# Nanobody changes at the surface of a Sporosarcina DUF2187 protein

The nanobody covers a surface formed by the C-terminal tail, a helix and a strand region of its target, a DUF2187 domain-containing protein from Sporosarcina. All structures and outcomes here are computed, and none has been tested experimentally.

Target sequence: MKELIRLAFPRKDRPISDFVASRYVDEVISFNRNQHEVSGTIHKILENSVIVKISEADAEQIGAASNMTVVAHKNYTVE

Starting nanobody: QVQLVESGGGLVQPGRSLRLSCAASGYTISLFRRAWYRQAPGKQRELVASIRGSGKTDYADSVKGRFTISRDNGKNTVYLQMNSLKPEDTAVYYCNVNRSKYWGQGTQVTVSS

Predicted structure:
């Protein structure tokens, strides 16, 4: 069963693939942007990134045009 | 399957120190928020300290300056160094990974004369 694929370690690309496969909409993640660590919720999962919903205050702080921003899978961690 | 094993709890006198450890198996925790919570009898479980995948830490006001959360990603382990312990620190301490998803069984810390 695919769910039993562990998040550890037999090859470098496998941990990233298993990590991404386990992500879900509304999951809380954090990322660093413009020297601020920001938390947000996953709005949509794409092949190479997530679209993340962040607060209006955080969007203003990081200079984002909206409360939706794109974060590559290698650039966030899970809350 | 994922297992979190806490150790390092005990009975100590006020002013002393303890170091809690939480070792994870079956799951690599480096990309996930790790936290220590505590629960005293008759009280709600409360956040004590957290460390994000980035290494950013956060602390409850009641423990700032006395407690330090740290990690060793190579050992898949998170620690809580507890200095200057007070009777109000008496509680069961729980390791938590991935917000509320994975919990240890808890380790008792008792601070009493």
């Amino acid at each position: 069963m695919k769910e039993l694929i562990r998040l550890a370690f037999p090859r470098k690309d496998r941990p990233i693939s298993d990590f991404v496969a386990s992500r879900y909409v509304d999951e809380v993640i954090s990322f660093n942007r413009n020297q601020h660590e920001v938390s947000g919720t996953i709005h949509k999962i794409l092949e190479n990134s997530v679209i993340v919903k962040i607060s209006e205050a955080d969007a203003e702080q990081i200079g984002a045009a909206s409360n939706m921003t794109v974060v590559a899978h290698k650039n966030y961690t899970v809350e | 399957q994922v297992q979190l094993v806490e150790s390092g709890g005990g009975l100590v006198q006020p002013g002393r120190s303890l170091r809690l450890s939480c070792a994870a198996s079956g799951y690599t925790i480096s990309l996930f928020r790790r936290a220590w919570y505590r629960q005293a009898p008759g009280k709600q479980r409360e956040l004590v300290a957290s460390i994000r995948g980035s290494g950013k830490t956060d602390y409850a006001d009641s423990v700032k300056g006395r407690f330090t959360i740290s990690r060793d990603n190579g050992k898949n382990t998170v620690y809580l160094q507890m200095n200057s312990l007070k009777p109000e620190d008496t509680a069961v301490y729980y390791c938590n990974v991935n917000r509320s998803k994975y919990w240890g069984q808890g380790t008792q810390v008792t601070v009493s004369s």

Residues are numbered sequentially along each chain, without an antibody numbering scheme. Every change is in the binder, and each mutant is made from, and compared with, the template: the best design so far.

## CDR1 and the target's Phe19

The change p.Leu31Asn replaces a CDR1 leucine that packs against target Phe19 and forms a backbone hydrogen bond with target Val78. According to the prediction, the mutant binds about as well as the template, which stays. Asparagine keeps both contacts, but the pose shifts. Among other adjustments, binder Arg33 gains a salt bridge to target Glu79 while binder Arg52 loses one to target Glu37, so gains and losses may cancel.

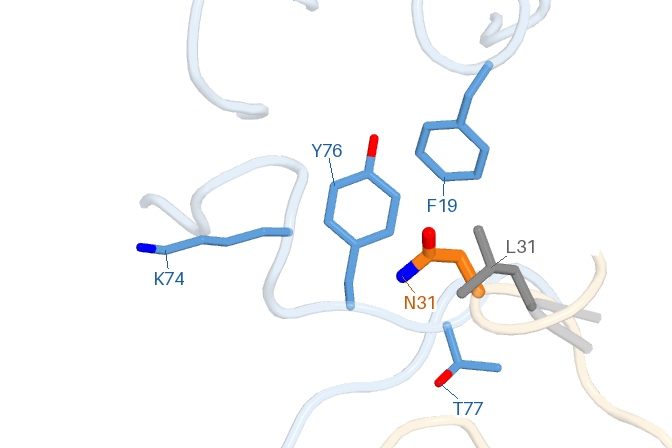
Close-up of p.Leu31Asn with target Phe19, Lys74, Tyr76 and Thr77, showing the old side chain in gray, the new one in orange and target residues in blue. In every panel, a dashed line is a polar contact in that particular model; the text goes by what most predictions agree on, which may be fewer bonds.

Another mutant combines p.Phe32Trp in CDR1 with p.Gly53Asn and p.Ser54Val in CDR2. Phe32 rests on target Phe19 and Val78, Gly53 grazes target Thr77, and Ser54 hydrogen-bonds to target Glu37. Our model suggests that the combination severely hinders recognition, and it is discarded. No reliable pose emerges. Added bulk or the missing serine hydroxyl could be responsible, but the effects cannot be separated.

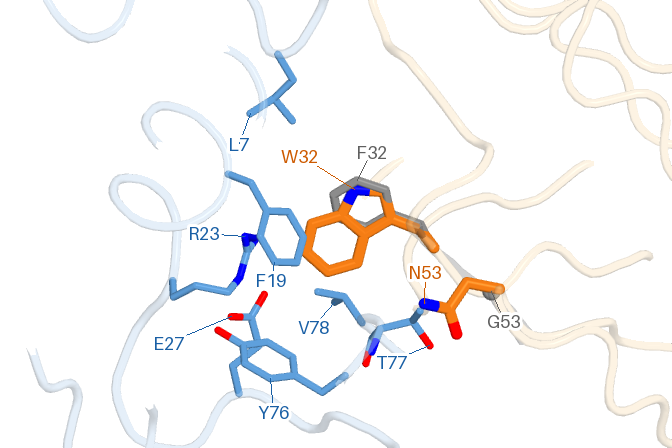
Changes p.Phe32Trp and p.Gly53Asn laid onto the template's pose, with target residues including Phe19, Arg23, Thr77 and Val78.

The change p.Tyr27Leu affects a CDR1 residue with no lasting target contact. Its predicted effect on binding is favorable, and the mutant becomes the template. Leucine makes no steady contact either, so the contacts do not explain the gain.

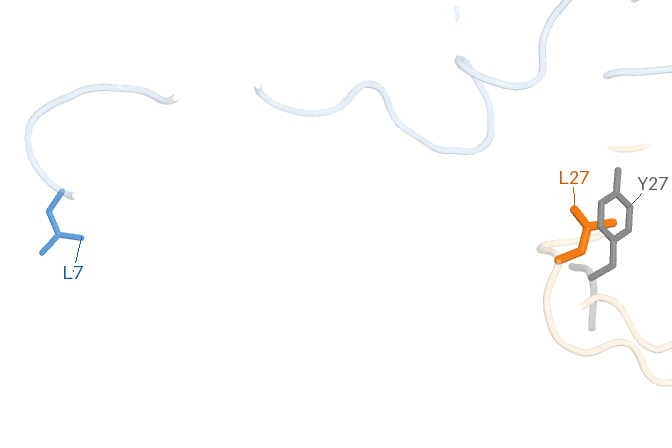
Close-up of p.Tyr27Leu with target Leu7.

With p.Phe32Tyr, a hydroxyl is added to the ring lying against target Phe19 and Val78. One would expect this mutant to bind more tightly, and it is carried forward. Tyrosine preserves the packing and hydrogen-bonds to target Arg23, although binder Lys56 loses contact with target Glu37. It probably suits this spot because the hydrophobic patch has a polar partner at its edge.

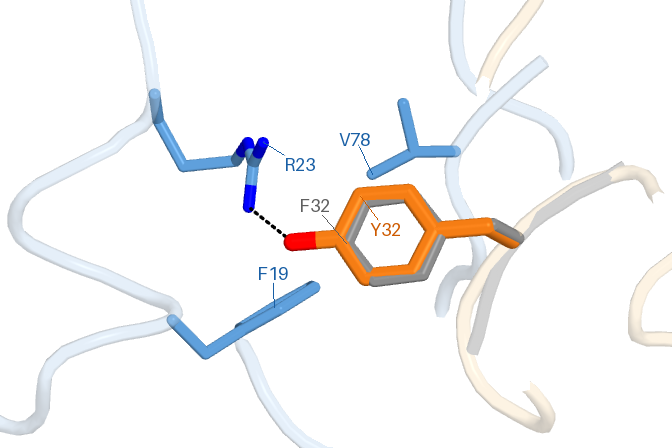
Close-up of p.Phe32Tyr with target Phe19, Arg23 and Val78.

Next, p.Leu31Asn is paired with p.Asn98Ser in CDR3. Leu31 still contacts target Phe19 and Val78, while Asn98 only brushes target Glu27, Val78 and Glu79. This mutant is a keeper, predicted to bind better, and both changes enter the template. Asn31 retains the leucine's contacts and Ser98 remains peripheral. Binder Arg33 gains a salt bridge to target Glu79, and binder Arg52 reaches target Ser30 and Thr77. These indirect gains may explain the result, but neither change is tested alone in this template.

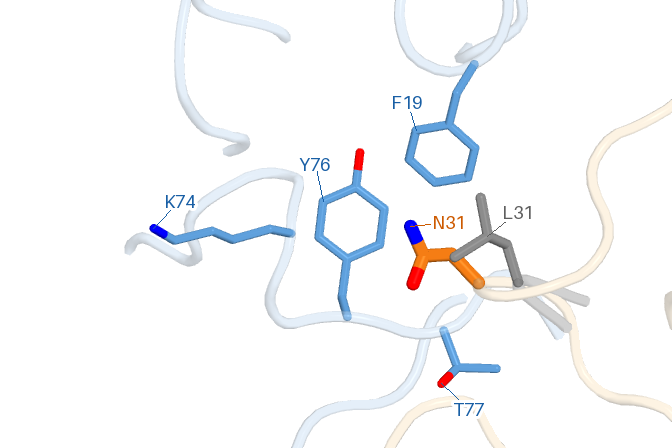
Close-up of p.Leu31Asn with target Phe19, Lys74, Tyr76 and Thr77.

The change p.Tyr32Glu puts a carboxylate in place of the ring that contacts target Phe19, Val78 and Arg23. According to the prediction, the mutant binds far worse, so Tyr32 stays. The model finds no convincing pose. Glutamate could in principle pair with the arginine, but it is presumably a poor cover for the hydrophobic patch.

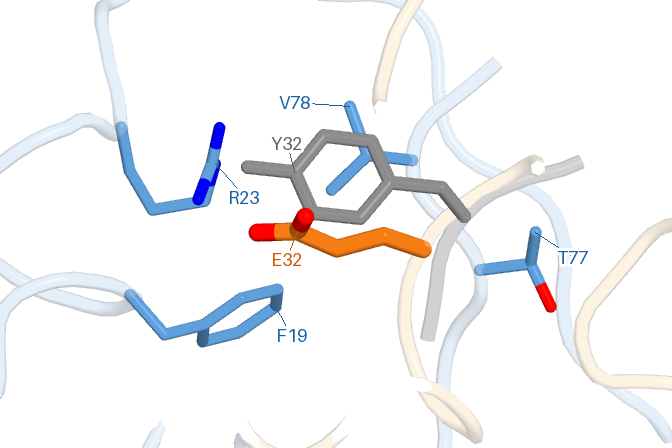
Close-up of p.Tyr32Glu with target Phe19, Arg23, Thr77 and Val78.

## Around the target's Val78 and Glu79

In CDR1, p.Arg33Glu reverses the charge of a residue that packs and forms a salt bridge with target Glu79, while its backbone bonds to target Val78. Our model suggests that this greatly impairs recognition, and it is rejected. The backbone bond and packing survive, but like charges now sit together and probably repel. Binder Arg52 also trades its contacts with target Ser30 and Thr77 for a salt bridge to Glu37, and binder Gly53 loses its backbone bond to target Thr77.

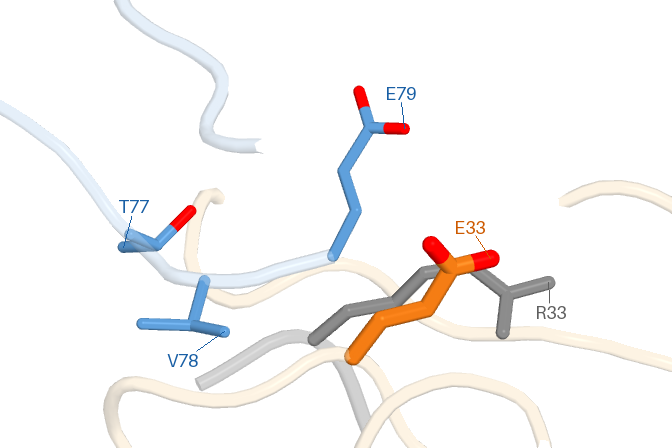
Close-up of p.Arg33Glu with target Thr77, Val78 and Glu79.

The change p.Arg33His replaces the same arginine, the partner of target Val78 and Glu79, with a shorter, mostly neutral residue. The computed effect on binding is strongly unfavorable, and Arg33 remains. Histidine keeps the backbone bond and packing but forms no salt bridge. Avoiding repulsion therefore seems insufficient: the position appears to need a positive charge that reaches target Glu79.

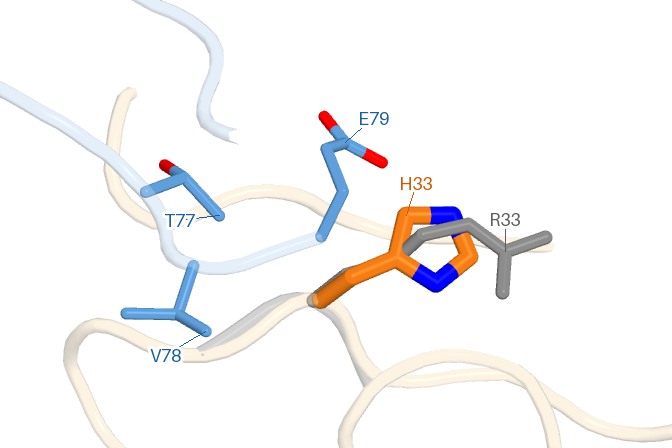
Close-up of p.Arg33His with target Thr77, Val78 and Glu79.

Together, p.Tyr32Phe and p.Ser98Asn restore starting residues. Tyr32 packs on target Phe19 and Val78 and bonds to Arg23, whereas Ser98 lightly touches target Val78 and Glu79. One would expect the mutant to bind much more weakly, and the template stands. Phe32 keeps the packing but loses the hydrogen bond, Asn98 stays marginal, and binder Arg52 loses its bond to target Ser30. The missing hydroxyl is a plausible cause, given its earlier benefit, though it is not isolated here.

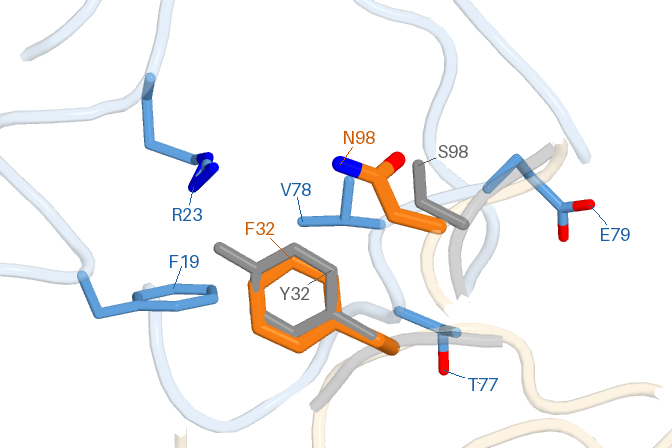
Changes p.Tyr32Phe and p.Ser98Asn with target Phe19, Arg23, Thr77, Val78 and Glu79.

## CDR2 and the target's Glu37 and Thr77

The following mutant carries p.Gly53Leu, p.Lys56Tyr and p.Ser98Asn. In the template, Gly53 bonds through its backbone to target Thr77, Lys56 lies against target Glu37, and Ser98 skims target Val78 and Glu79. With better predicted binding, this mutant is kept as the new template. Leu53 retains the backbone bond and adds packing on target Asn75, Tyr56 rests on Glu37, and Asn98 remains peripheral. Binder Asn31 gains a hydrogen bond to the backbone of target His73, while binder Arg52 loses its bond to target Ser30. Broader coverage of the tail may help, but no single change can take the credit.

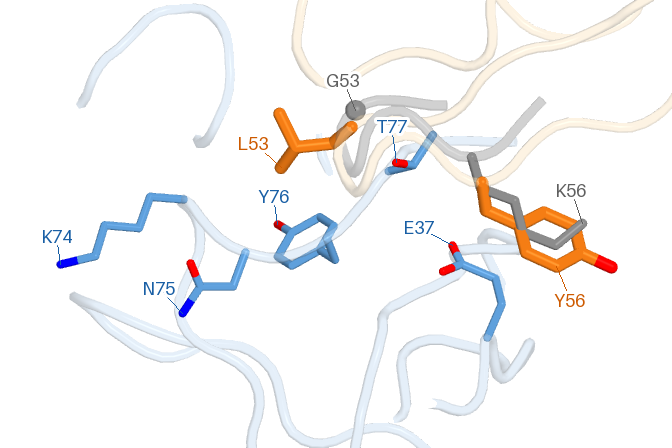
Changes p.Gly53Leu and p.Lys56Tyr with target Glu37, Lys74, Asn75, Tyr76 and Thr77.

The change p.Arg52Asp replaces a CDR2 arginine that packs on target Thr77 and forms a salt bridge with target Glu79. According to the prediction, binding is far worse, and the change is dropped. No dependable pose is obtained. A short acidic side chain probably forfeits the salt bridge and is repelled by target Glu37 and Glu79.

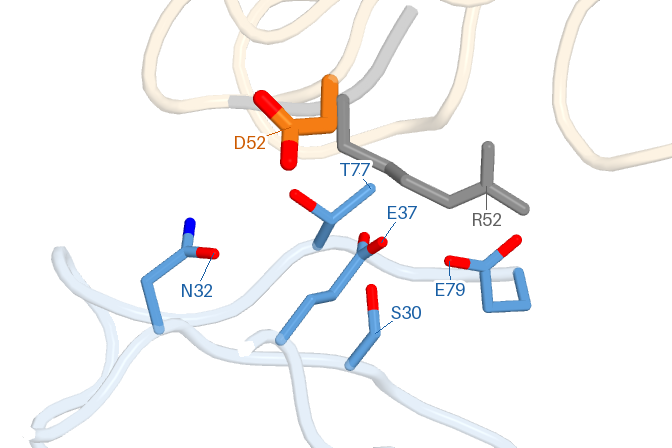
Close-up of p.Arg52Asp with target Ser30, Asn32, Glu37, Thr77 and Glu79.

With p.Ser54Leu, a hydrophobic side chain replaces the serine that hydrogen-bonds to target Glu37. Our model suggests that recognition suffers badly, so Ser54 is retained. Leucine only grazes target Asn32. Neighboring binder residues gain contacts with target Ser30, Asn32 and Tyr76, but these apparently cannot replace a hydroxyl bonded to the carboxylate.

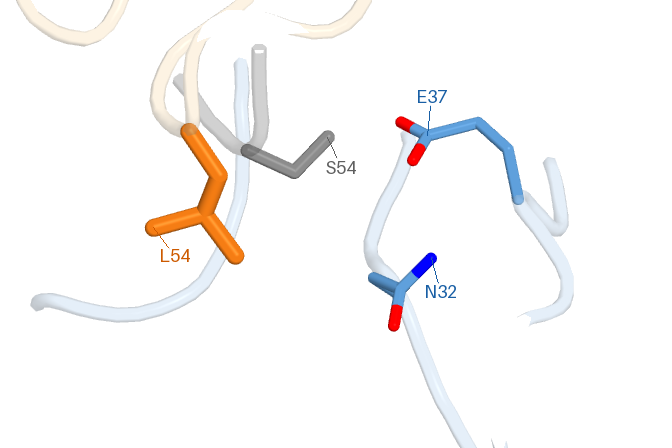
Close-up of p.Ser54Leu with target Asn32 and Glu37.

## Across the CDR loops

One mutant joins p.Tyr32Phe with p.Leu53Ser. Tyr32 contacts target Phe19, Val78 and Arg23, and Leu53 packs on target Asn75 and bonds through its backbone to Thr77. The predicted effect on binding is unfavorable, and neither change is kept. Phe32 again lacks the bond to Arg23. Ser53 adds a hydrogen bond to Thr77 but gives up the Asn75 packing, and binder Asn31 loses its bond to target His73. Either change could contribute to the decline.

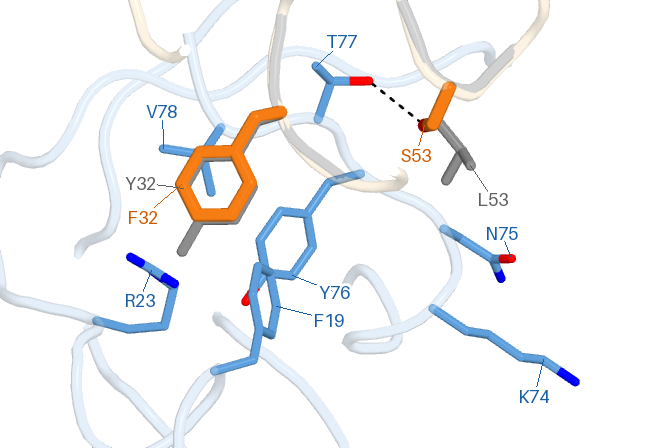
Changes p.Tyr32Phe and p.Leu53Ser with target residues including Phe19, Arg23, Asn75 and Thr77.

The change p.Tyr32Pro substitutes proline for the aromatic residue facing target Phe19, Val78 and Arg23. One would expect far weaker binding, and the template is unchanged. The model cannot place the mutant with confidence. Proline lacks the aromatic surface and hydroxyl, and it may distort the backbone between binder residues 31 and 33, which both bond to target Val78.

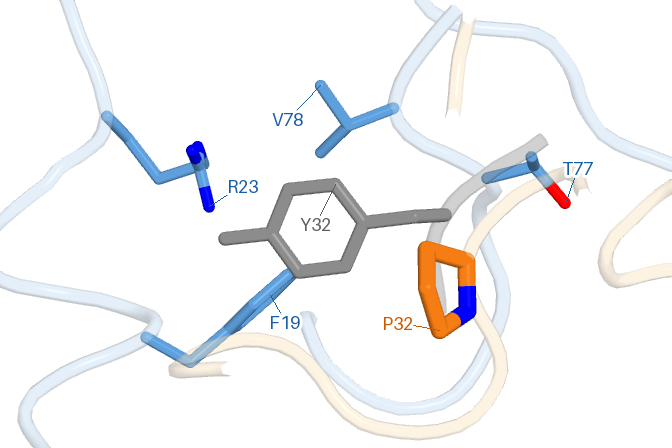
Change p.Tyr32Pro laid onto the template's pose, with target Phe19, Arg23, Thr77 and Val78.

Another pairing is p.Ser54Gly with p.Arg99Lys in CDR3. Ser54 bonds to target Glu37, while Arg99 engages target Glu79 through packing, a salt bridge and a backbone hydrogen bond. This mutant is dropped, as it is predicted to bind far worse. Gly54 has no steady contact, and Lys99, although still positive, keeps only the backbone bond. New contacts from binder Arg52, Leu53 and Tyr56 apparently do not compensate, and the loss cannot be assigned to either change alone.

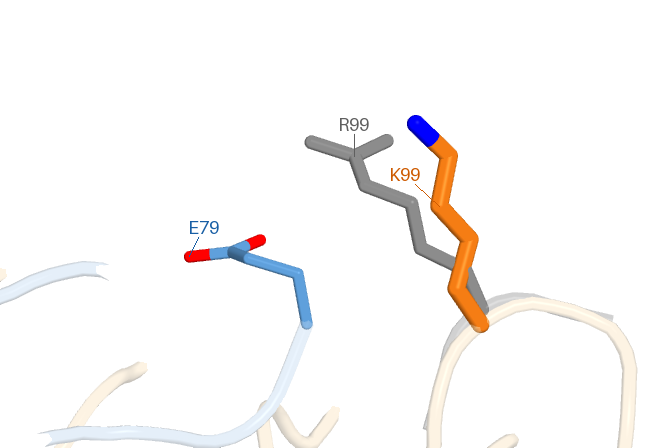
Close-up of p.Arg99Lys with target Glu79.

The change p.Tyr56Trp enlarges the CDR2 ring lying against target Glu37. According to the prediction, the mutant binds about as well as the template, so Tyr56 stays. Tryptophan packs on the same glutamate, suggesting that either ring provides enough surface.

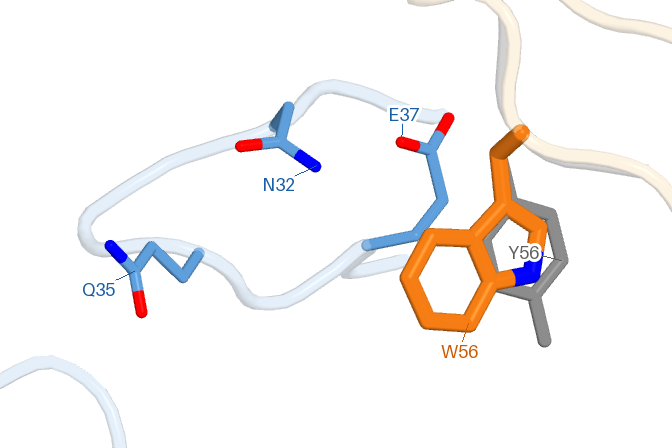
Close-up of p.Tyr56Trp with target Asn32, Gln35 and Glu37.

## The complex and the target's preferences

The best design carries p.Tyr27Leu, p.Leu31Asn, p.Phe32Tyr, p.Gly53Leu and p.Lys56Tyr, with position 98 back to asparagine. It has a confidently modelled interface and is predicted to bind far better than the starting nanobody.

Final nanobody: QVQLVESGGGLVQPGRSLRLSCAASGLTISNYRRAWYRQAPGKQRELVASIRLSGYTDYADSVKGRFTISRDNGKNTVYLQMNSLKPEDTAVYYCNVNRSKYWGQGTQVTVSS

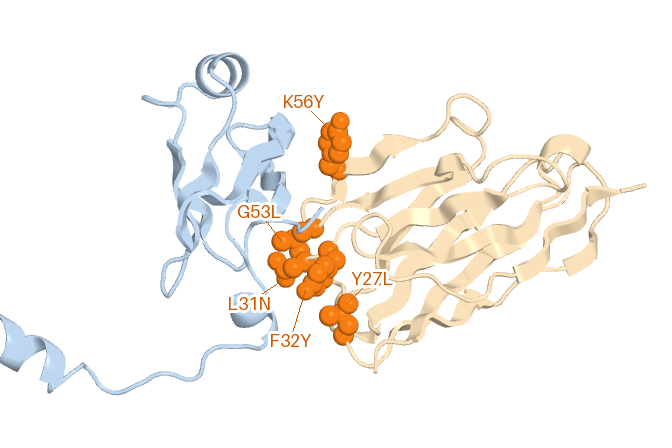
The final complex, with the target in pale blue, the binder in pale orange and side chains that differ from the start as orange spheres.

The predictions favor a binder that grips the target's tail through backbone hydrogen bonds, from binder positions 31 and 33 to Val78, 53 to Thr77 and 99 to Glu79. They favor arginines at binder positions 33, 52 and 99, all pairing with target Glu79, though Arg99 is tested only alongside another change. Position 32 is best served by tyrosine, which covers target Phe19 and Val78 and bonds to Arg23. Position 54 suits a small hydrogen-bond donor, serine, facing target Glu37.

Either tyrosine or tryptophan serves at binder position 56. Asn31 and Leu53 add contacts along the tail but improve the predictions only in combinations, and the benefit of Leu27 is unexplained. The predictions disfavor acidic residues at binder positions 32, 33 and 52, proline at 32, histidine at 33, and a bulky hydrophobic residue such as leucine at 54.